Researcher: The target is the chemotaxis protein CheW from a Deltaproteobacteria bacterium: MASPWLRFKIGDSACAIPLHAVVEVTSAGTPRLIPLVPLRVGGILNVRGEPLPVVNGGVVLSDQPSDIHRHVIVLEHEHARIGILVGHVSRIERTMPSTPADDDAAMSCAHVRWVTDGDERLGLVDPEALFQRATELLTEQRPLMGEEPCQSVF

The starting antibody Fv, numbered sequentially along each chain, is: VH: QVQLEQSGAEVKKPGSSVKVSCKASGPTSTSPFISWVRQAPGQGLEWMGRIFPLFDYTNYAQKFQGRVTFTADKSTATSYMELRSLKSEDTAVYYCARIRKSNWTVRMEVWGLGTTVTVSS VL: DIVMTQSPLSLPVIPGEPASISCRSSQSLRIDDGNSGLDWYLQKPGQSPQLLIYLASNRASGVPDRFSGSGSGTDFTLTISRVEAEDVGVYYCLQSLFDTPPTFGGGTKLEIK

Co-folded model of the target and the binder:
């Protein structure tokens, strides 16, 4: 059986991530500062006494920081955990549309691919690539020459 | 730590239904993920299915598809398993277990004490 | 469904001696990070099952160090370095992959001689 998808919102943007990669969804709190990482990019939450590095969902999945976060989607890779601050987690989808959105080449990258869902755009997340991108944002890595991540307006 | 409180033992007639409750208490989320497992007398463990209430997502074992329904009440942190069209072969202890999800896997970290359901004419 | 085969079915031991329980799956349980989705559970007499090992080798909280898990892919072993009287019960392996229905092994009854 194929993994279903978890739908969520980043600002006005609809996104979905394969459920198999989602470890936990918890309430968002106020992140603490990570040295040299602006809070608009990410921080650390205390989740039941354990530190959880988090990244702004708007920064990692779109071209703008998102402001209102109700949930954190927790991912895990090689025993490390990272949280994605998102607006609202909504529902499970069994299948996803595959029709590329207009200008998807300009907006899509390794960790998110944009498709058309009726009259809306929908960002389809690659969990492993998202984990890597989020980690780069929290460790002060800059975009490398010759490799371009998703377009950023910062 | 987290505890799961299950409803009491039941004696049922063939053809009827049973609904077993599983309430999470202690320091827990309001929407626990729950697996249901049964064990007939003298037999091994048999997975019945699971519910992820926050995601409104369920998986039923093929053997029970169409006969079992899982539901959850987030306000009381209580999950329910209803098994319909009972047969004598459904006599078993029914466990709920709080599950923890990892990448690609699901494990049953905390188990209820079990609910004995006896189906006899 | 993935078939899980445990051996032996019954394992009499003397306290203080080691014990080893085998579990084999009909398909690989390896996931994308190299871990394997294989758990071990213990059901002591008259009790609910309890988690011992997850992802083949990780001890669950509160599980004594004498329990260890090893193996990957299709072949897995639970080892008890020094059996104690409280370790009696039935041990079950479980394949825990998200994309297939979980399936238990048939169980191994550990008994004191």
């Amino acid at each position: 059986m194929a993994s279903p998808w978890l739908r969520f919102k980043i600002g006005d943007s609809a996104c979905a991530i394969p459920l198999h990669a989602v470890v936990e969804v918890t309430s968002a709190g106020t992140p603490r500062l990570i040295p040299l990482v602006p809070l608009r990019v990410g921080g650390i939450l205390n989740v039941r006494g354990e530190p959880l590095p988090v990244v702004n969902g708007g920064v990692v999945l779109s071209d703008q920081p998102s402001d209102i976060h109700r949930h954190v989607i927790v991912l895990e890779h090689e025993h490390a955990r990272i949280g994605i601050l998102v607006g609202h987690v909504s529902r499970i989808e069994r299948t996803m549309p595959s029709t590329p959105a207009d200008d998807d080449a300009a907006m899509s990258c390794a960790h998110v691919r944009w498709v058309t869902d009726g009259d809306e755009r929908l960002g389809l997340v690659d969990p492993e690539a998202l984990f890597q991108r989020a980690t780069e944002l929290l460790t002060e890595q800059r975009p490398l020459m010759g490799e371009e991540p998703c377009q950023s307006v910062f | 730590q987290v505890q799961l409180e299950q409803s009491g033992a039941e004696v049922k007639k063939p053809g009827s239904s049973v609904k077993v409750s599983c309430k999470a208490s202690g320091p827990t989320s309001t929407s626990p993920f729950i697996s249901w497992v049964r064990q007939a007398p003298g037999q091994g463990l048999e997975w019945m299915g699971r519910i992820f209430p926050l995601f409104d997502y369920t998986n039923y074992a093929q053997k029970f598809q169409g006969r079992v329904t899982f539901t959850a009440d987030k306000s009381t942190a209580t999950s329910y398993m209803e098994l319909r069209s009972l047969k004598s072969e459904d006599t078993a202890v029914y466990y709920c277990a709080r599950i923890r999800k990892s990448n690609w896997t699901v494990r049953m970290e905390v188990w209820g004490l079990g609910t004995t359901v006896t189906v006899s004419s | 469904d993935i078939v899980m085969t445990q051996s032996p079915l019954s394992l009499p031991v003397i306290p203080g001696e080691p014990a080893s329980i085998s579990c084999r799956s009909s398909q690989s349980l390896r996931i994308d990070d190299g871990n394997s989705g294989l758990d071990w559970y213990l059901q002591k007499p008259g009790q609910s099952p309890q988690l011992l090992i997850y992802l083949a080798s990780n001890r669950a909280s509160g599980v004594p160090d004498r329990f260890s898990g090893s193996g990957s892919g299709t072949d897995f072993t639970l080892t008890i370095s020094r059996v104690e009287a409280e370790d009696v019960g039935v041990y079950y392996c479980l394949q825990s992959l998200f994309d297939t229905p979980p399936t238990f092994g048939g169980g191994t009854k550990l008994e004191i001689k």

Modeller: All structures and binding effects here are computed predictions and should not be taken as measurements.

Researcher: The first trial is VL Phe98→Leu, in CDR-L3, where the ring rests against the target's Leu19 and His20. What happens to binding?

Modeller: It likely drops sharply, and no reliable bound structure emerges. Leucine is still hydrophobic, so the site may need the size or flat face of the ring.

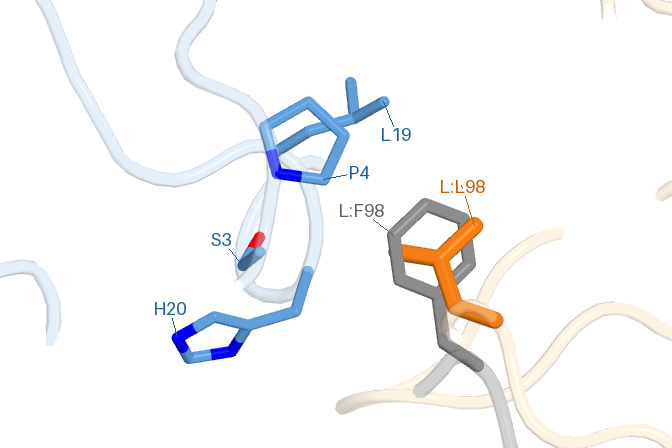
VL Phe98→Leu beside the target's Leu19 and His20, with the old side chain gray, the new one orange and target residues blue. Throughout, dashed lines are the polar contacts of just the one model drawn; the text goes by what most predictions agree on, which may be fewer bonds.

Researcher: VH Phe55, in CDR-H2, lies against the target's Leu6, Leu19, Val25 and Ile92. What does Phe55→Arg do to binding?

Modeller: It is predicted to weaken it greatly, leaving the docking uncertain. All four partners are hydrocarbon side chains, so burying a charge among them is probably costly.

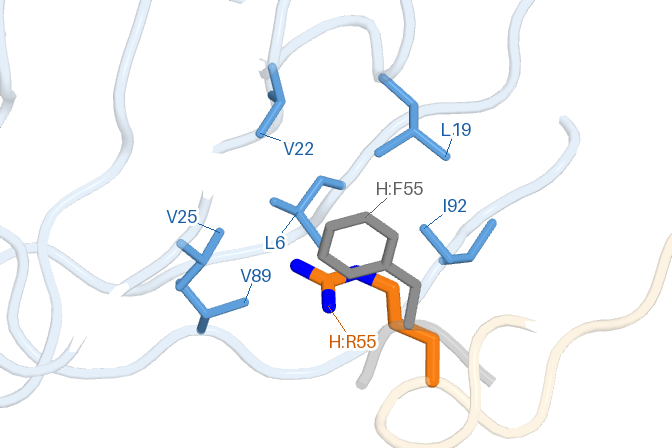
VH Phe55→Arg, overlaid on the earlier pose, among the target's Leu6, Leu19, Val25 and Ile92.

Researcher: Next come VH Phe55→Asn, VH Arg100→Met and VL Phe98→Tyr together. Both rings contact the target's Leu19, while Arg100, in CDR-H3, forms a salt bridge with its Glu24 and sits near its like-charged Arg48 and Arg81. How does this variant compare with the parent sequence, our best so far?

Modeller: It is expected to bind far more weakly, with no dependable placement. Losing a hydrophobic anchor or the salt bridge could be responsible, but the substitutions cannot be judged separately.

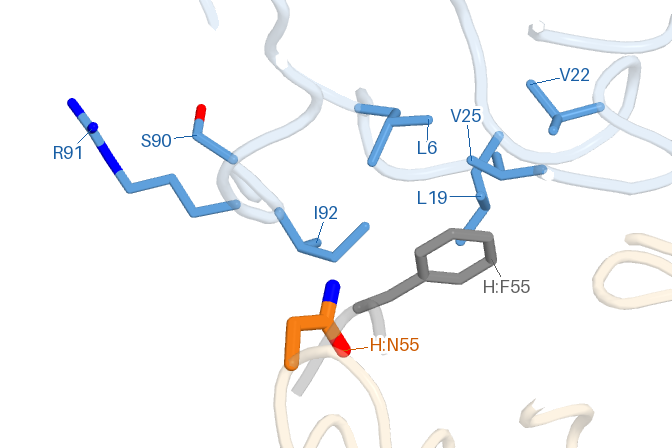
VH Phe55→Asn, overlaid on the earlier pose, near the target's Leu6, Leu19, Val25 and Ile92.

Researcher: VH Leu54, in CDR-H2, touches the target's Val25. Is Leu54→Arg an improvement?

Modeller: No, it is a large predicted regression, and the complex is poorly defined. Arginine may be too long or too charged for this spot beside a valine.

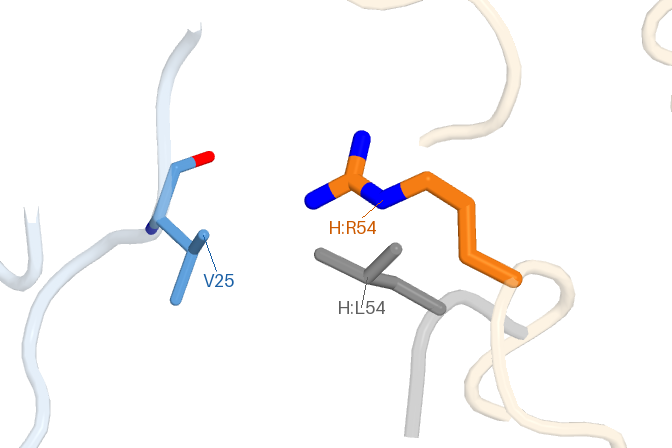
VH Leu54→Arg, overlaid on the earlier pose, next to the target's Val25.

Researcher: What happens with VL Phe98→Asn, replacing the ring that meets the target's Leu19 and His20?

Modeller: Binding likely falls steeply, without a trustworthy pose. A small polar amide presumably covers those residues poorly, which fits the leucine result.

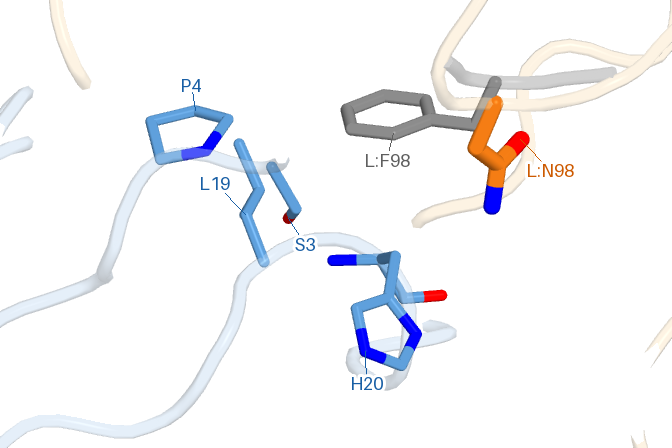
VL Phe98→Asn, overlaid on the earlier pose, by the target's Leu19 and His20.

Researcher: This trial combines VH Tyr57→Ile, Lys101→Ile and Ser102→Lys. Tyr57, in CDR-H2, contacts the target's Pro4, Leu19, Ile92 and Arg94. In CDR-H3, Lys101 hydrogen-bonds to the target backbone at Leu19, His20 and Val22, while Ser102 grazes the target's His20, Val23 and Glu76. What does the set do?

Modeller: It greatly weakens predicted binding, and no convincing complex forms. Isoleucine cannot make lysine's side-chain hydrogen bonds, a plausible cause, though the other substitutions may contribute.

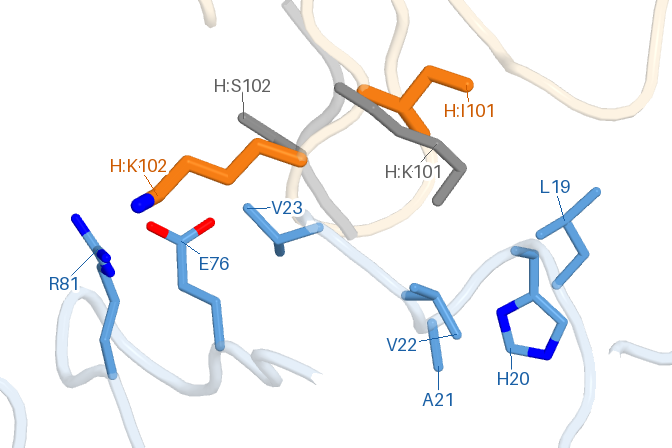
VH Lys101→Ile and Ser102→Lys, overlaid on the earlier pose, near the target's Leu19 to Val23 and Glu76.

Researcher: VH Trp104, in CDR-H3, leans on the target's His20 and hydrogen-bonds to it through both backbone and side chain. Describe how Trp104→Lys compares with the parent.

Modeller: It is predicted to bind more tightly and becomes the parent sequence. Lysine keeps the backbone bond and the packing. The side-chain bond goes, but VL Asp99 gains one to the same histidine. Perhaps the slimmer side chain lets CDR-L3 settle closer.

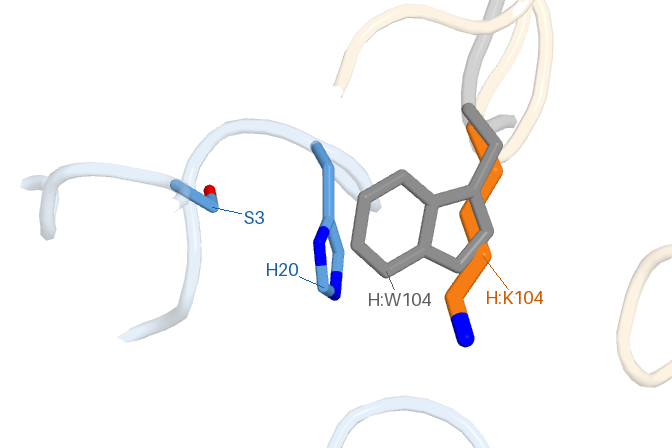
VH Trp104→Lys with the target's Ser3 and His20.

Researcher: Does VH Tyr57→Asp improve binding? In the parent, the tyrosine spans the target's Pro4, Leu19, Ile92 and Arg94.

Modeller: No, the prediction is a regression. Aspartate still touches Ile92 and forms a salt bridge with Arg94, but the Pro4 and Leu19 contacts disappear, as does the bond from VL Asp99 to the target's His20. An ion pair apparently cannot repay the ring's lost coverage.

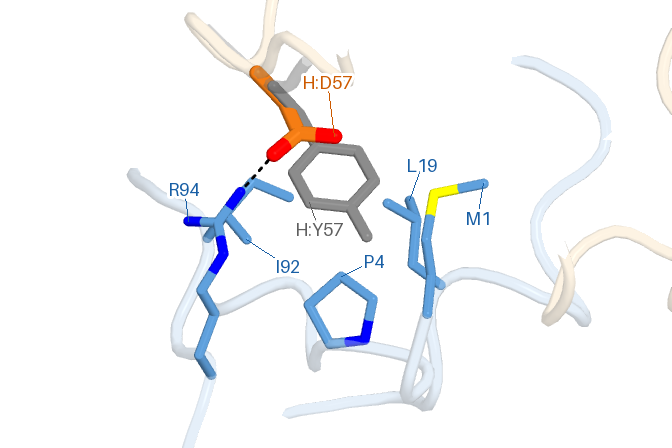
VH Tyr57→Asp near the target's Pro4, Leu19, Ile92 and Arg94.

Researcher: Now take VH Thr28→Lys, VL Asn35→Gly and VL Phe98→Asn. Thr28, in CDR-H1, touches the target's Arg48; Asn35, in CDR-L1, brushes its His79; and Phe98 covers its Leu19 and His20. What happens to binding?

Modeller: It likely goes far down, with the orientation unresolved. Phe98→Asn alone has that effect in the starting design, so we learn little about the other two.

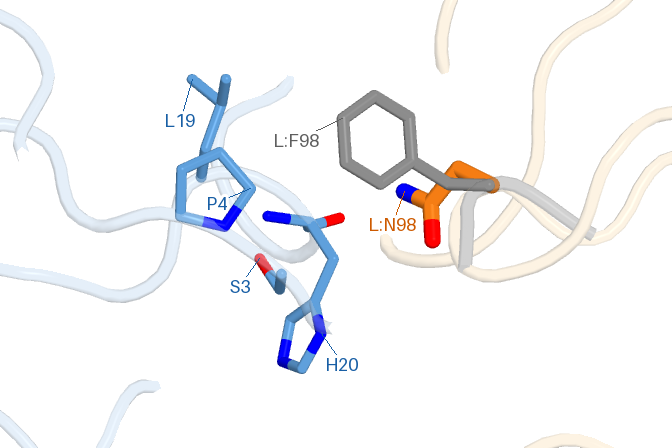
VL Phe98→Asn, overlaid on the earlier pose, facing the target's Pro4, Leu19 and His20.

Researcher: In the current parent, VH Ser102 hydrogen-bonds to the target's Glu76. What does Ser102→Leu do?

Modeller: It weakens computed binding severely, and the docking becomes unreliable. Leucine has no hydroxyl to offer the carboxylate and may crowd a polar site.

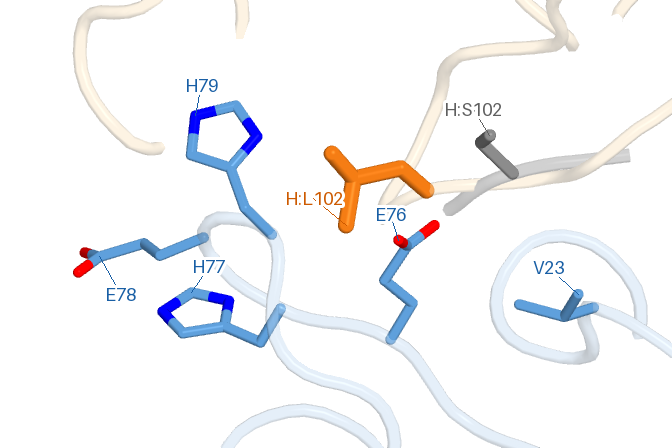
VH Ser102→Leu beside the target's Val23 and Glu76 to His79.

Researcher: How does VH Leu54→Gln compare with the parent, whose leucine rests on the target's Val25?

Modeller: It is expected to bind more tightly, and it is carried forward. Glutamine keeps that contact and adds a hydrogen bond to the Val25 backbone, while VL Asn58 gains one to the target's His79. A neutral amide seems able to satisfy the backbone without arginine's bulk or charge.

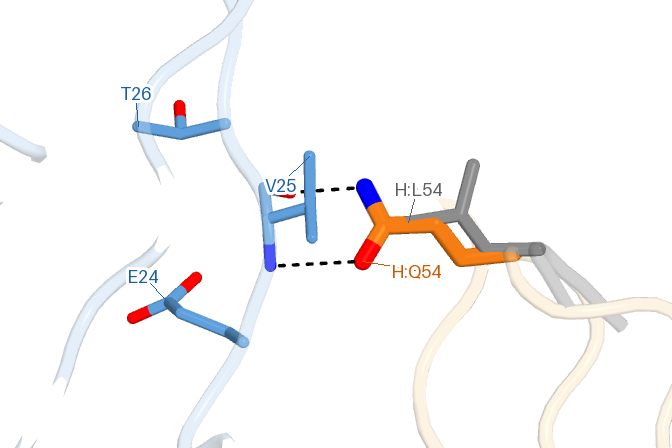
VH Leu54→Gln alongside the target's Glu24, Val25 and Thr26.

Researcher: VH Tyr57 now lies against the target's Pro4 and Leu19. Is Tyr57→Trp an improvement?

Modeller: No, it is a major predicted setback, with no credible bound arrangement. The double ring may not fit. Taken with aspartate, this suggests that the site wants something of tyrosine's size and shape.

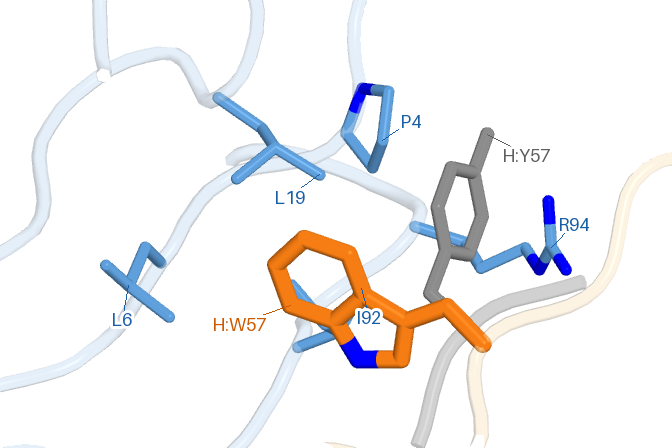
VH Tyr57→Trp, overlaid on the earlier pose, near the target's Pro4, Leu19, Ile92 and Arg94.

Researcher: Consider VH Arg100→Ser, VL Asp32→Asn and VL Phe98→Val. Arg100 is near the target's Arg81 and Asp32, in CDR-L1, near its Glu128, both like-charge pairs. Phe98 still meets its Leu19 and His20. What happens?

Modeller: Binding likely drops a long way, and the pose is uncertain. Any relief of repulsion could be masked by losing the ring, given the earlier single substitutions at VL 98, but this trial cannot establish that.

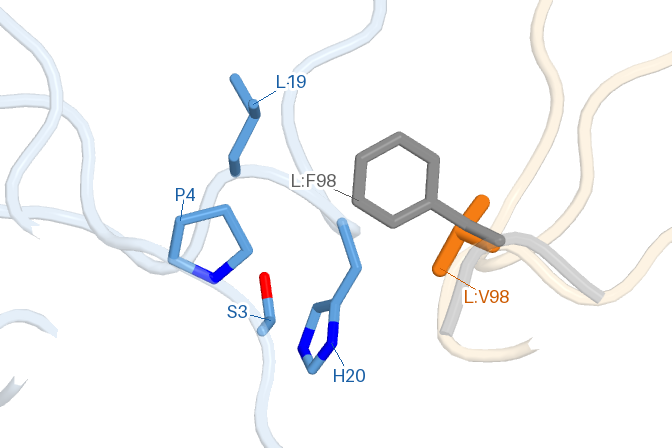
VL Phe98→Val, overlaid on the earlier pose, by the target's Leu19 and His20.

Researcher: VH Lys104 presses against the target's His20 and shares a backbone hydrogen bond with it. What does Lys104→Leu do?

Modeller: It sharply weakens predicted binding, leaving no well-defined complex. The contacts don't explain this, since leucine could keep a backbone bond. Lysine and tryptophan both reach farther and carry a polar nitrogen, which may matter.

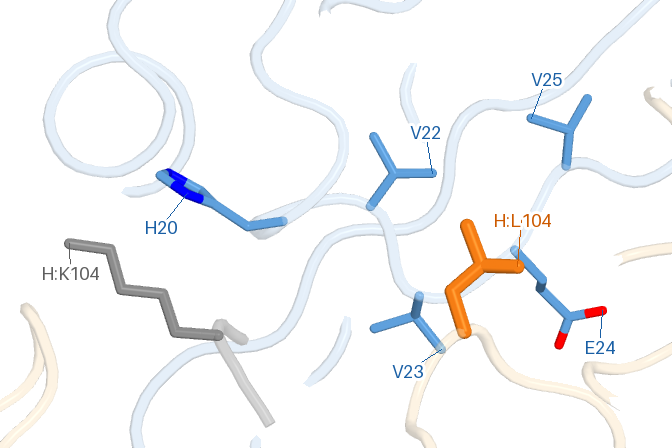
VH Lys104→Leu with the target's His20 and Val22 to Val25.

Researcher: Next are VH Pro32→His in CDR-H1, VH Phe52→Leu in CDR-H2 and VL Asn35→Arg in CDR-L1. None of the old residues touches the target consistently in the parent. How does the variant compare?

Modeller: It is predicted to bind more tightly, so all three enter the parent sequence. VL Arg35 lies against the target's Glu78 and hydrogen-bonds to its backbone. VH His32 only skims the target's Glu24 and Arg48, and VH Leu52 its Ile92.

Elsewhere, VH Ser31 gains a hydrogen bond to the target's Glu24, the VH Thr58 backbone gains one to its Arg94, and VH Phe55 trades its Leu19 for its Val89. VH Gln54 loses its packing on the target's Val25, and VL Asn58 its bond to His79. The gain may reflect both arginine's reach and resettled VH loops, so no single substitution gets the credit.

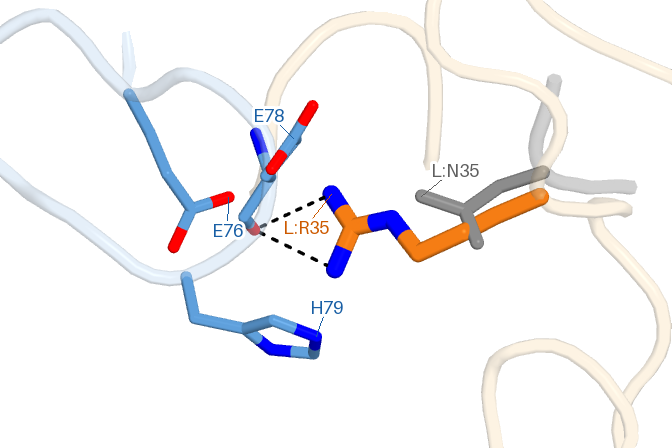
VL Asn35→Arg near the target's Glu76, Glu78 and His79.

Researcher: VH Lys101 nestles against the target's His20 and Val22 and bonds to the backbone of both and of Leu19. Does Lys101→Gly improve binding?

Modeller: No, it is a large computed regression. Glycine makes only glancing contact with the target's Val22 and Val23. VH Ser31 and Gln54 also lose their hydrogen bonds, and VH Phe55 leaves the target's Val25. New packing by VH Ser31, VH Ser102 and VL Tyr54 does not compensate. The lysine probably holds the surrounding loops in position.

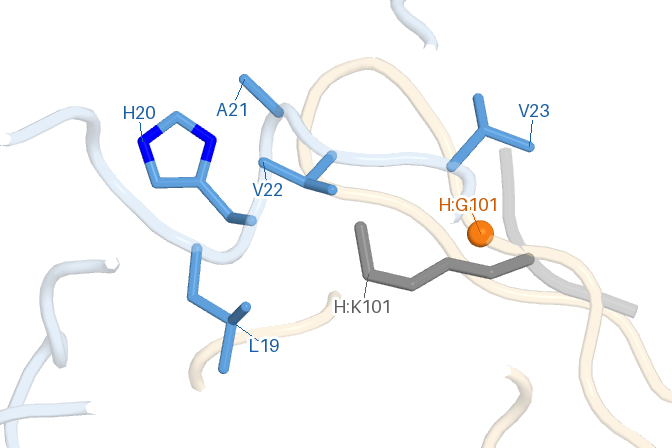
VH Lys101→Gly beside the target's Leu19 to Val23.

Researcher: Which design is best overall?

Modeller: The one carrying VH Pro32→His, Phe52→Leu, Leu54→Gln and Trp104→Lys with VL Asn35→Arg. It is predicted to bind far better than the start, with a confidently modelled interface.

Its sequence is: VH: QVQLEQSGAEVKKPGSSVKVSCKASGPTSTSHFISWVRQAPGQGLEWMGRILPQFDYTNYAQKFQGRVTFTADKSTATSYMELRSLKSEDTAVYYCARIRKSNKTVRMEVWGLGTTVTVSS VL: DIVMTQSPLSLPVIPGEPASISCRSSQSLRIDDGRSGLDWYLQKPGQSPQLLIYLASNRASGVPDRFSGSGSGTDFTLTISRVEAEDVGVYYCLQSLFDTPPTFGGGTKLEIK

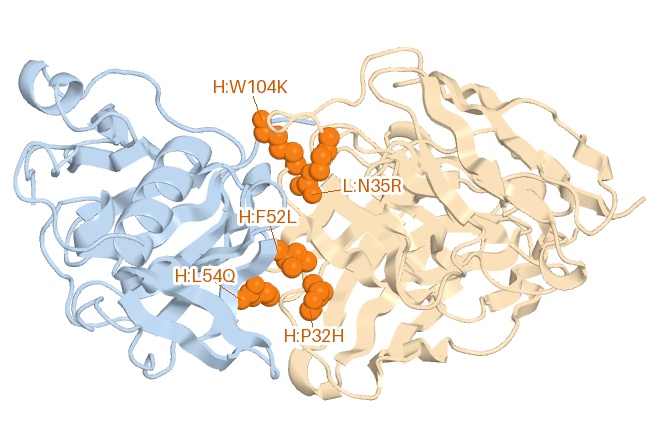
The whole final complex, with the target pale blue, the binder pale orange and side chains that differ from the start as orange spheres.

Researcher: What does this target want from a binder?

Modeller: The predictions favor aromatic rings on its hydrophobic surface: phenylalanine at VH 55 against Leu6, Val25, Val89 and Ile92, tyrosine at VH 57 across Pro4, Leu19, Ile92 and Arg94, and phenylalanine at VL 98 over Leu19 and His20.

Around those, they favor well-placed polar groups. VH Lys101 and VH Gln54 bond to the target's backbone, VH Ser102 pairs with its Glu76, and VH Lys104 and VL Asp99 engage its His20. VL Arg35 reaches its Glu78, though that benefit is seen only in combination.

They argue against shrinking VL Phe98, placing arginine at VH 54 or 55, swapping VH Tyr57 for aspartate or tryptophan, removing the VH Lys101 side chain, and putting leucine at VH 102 or 104.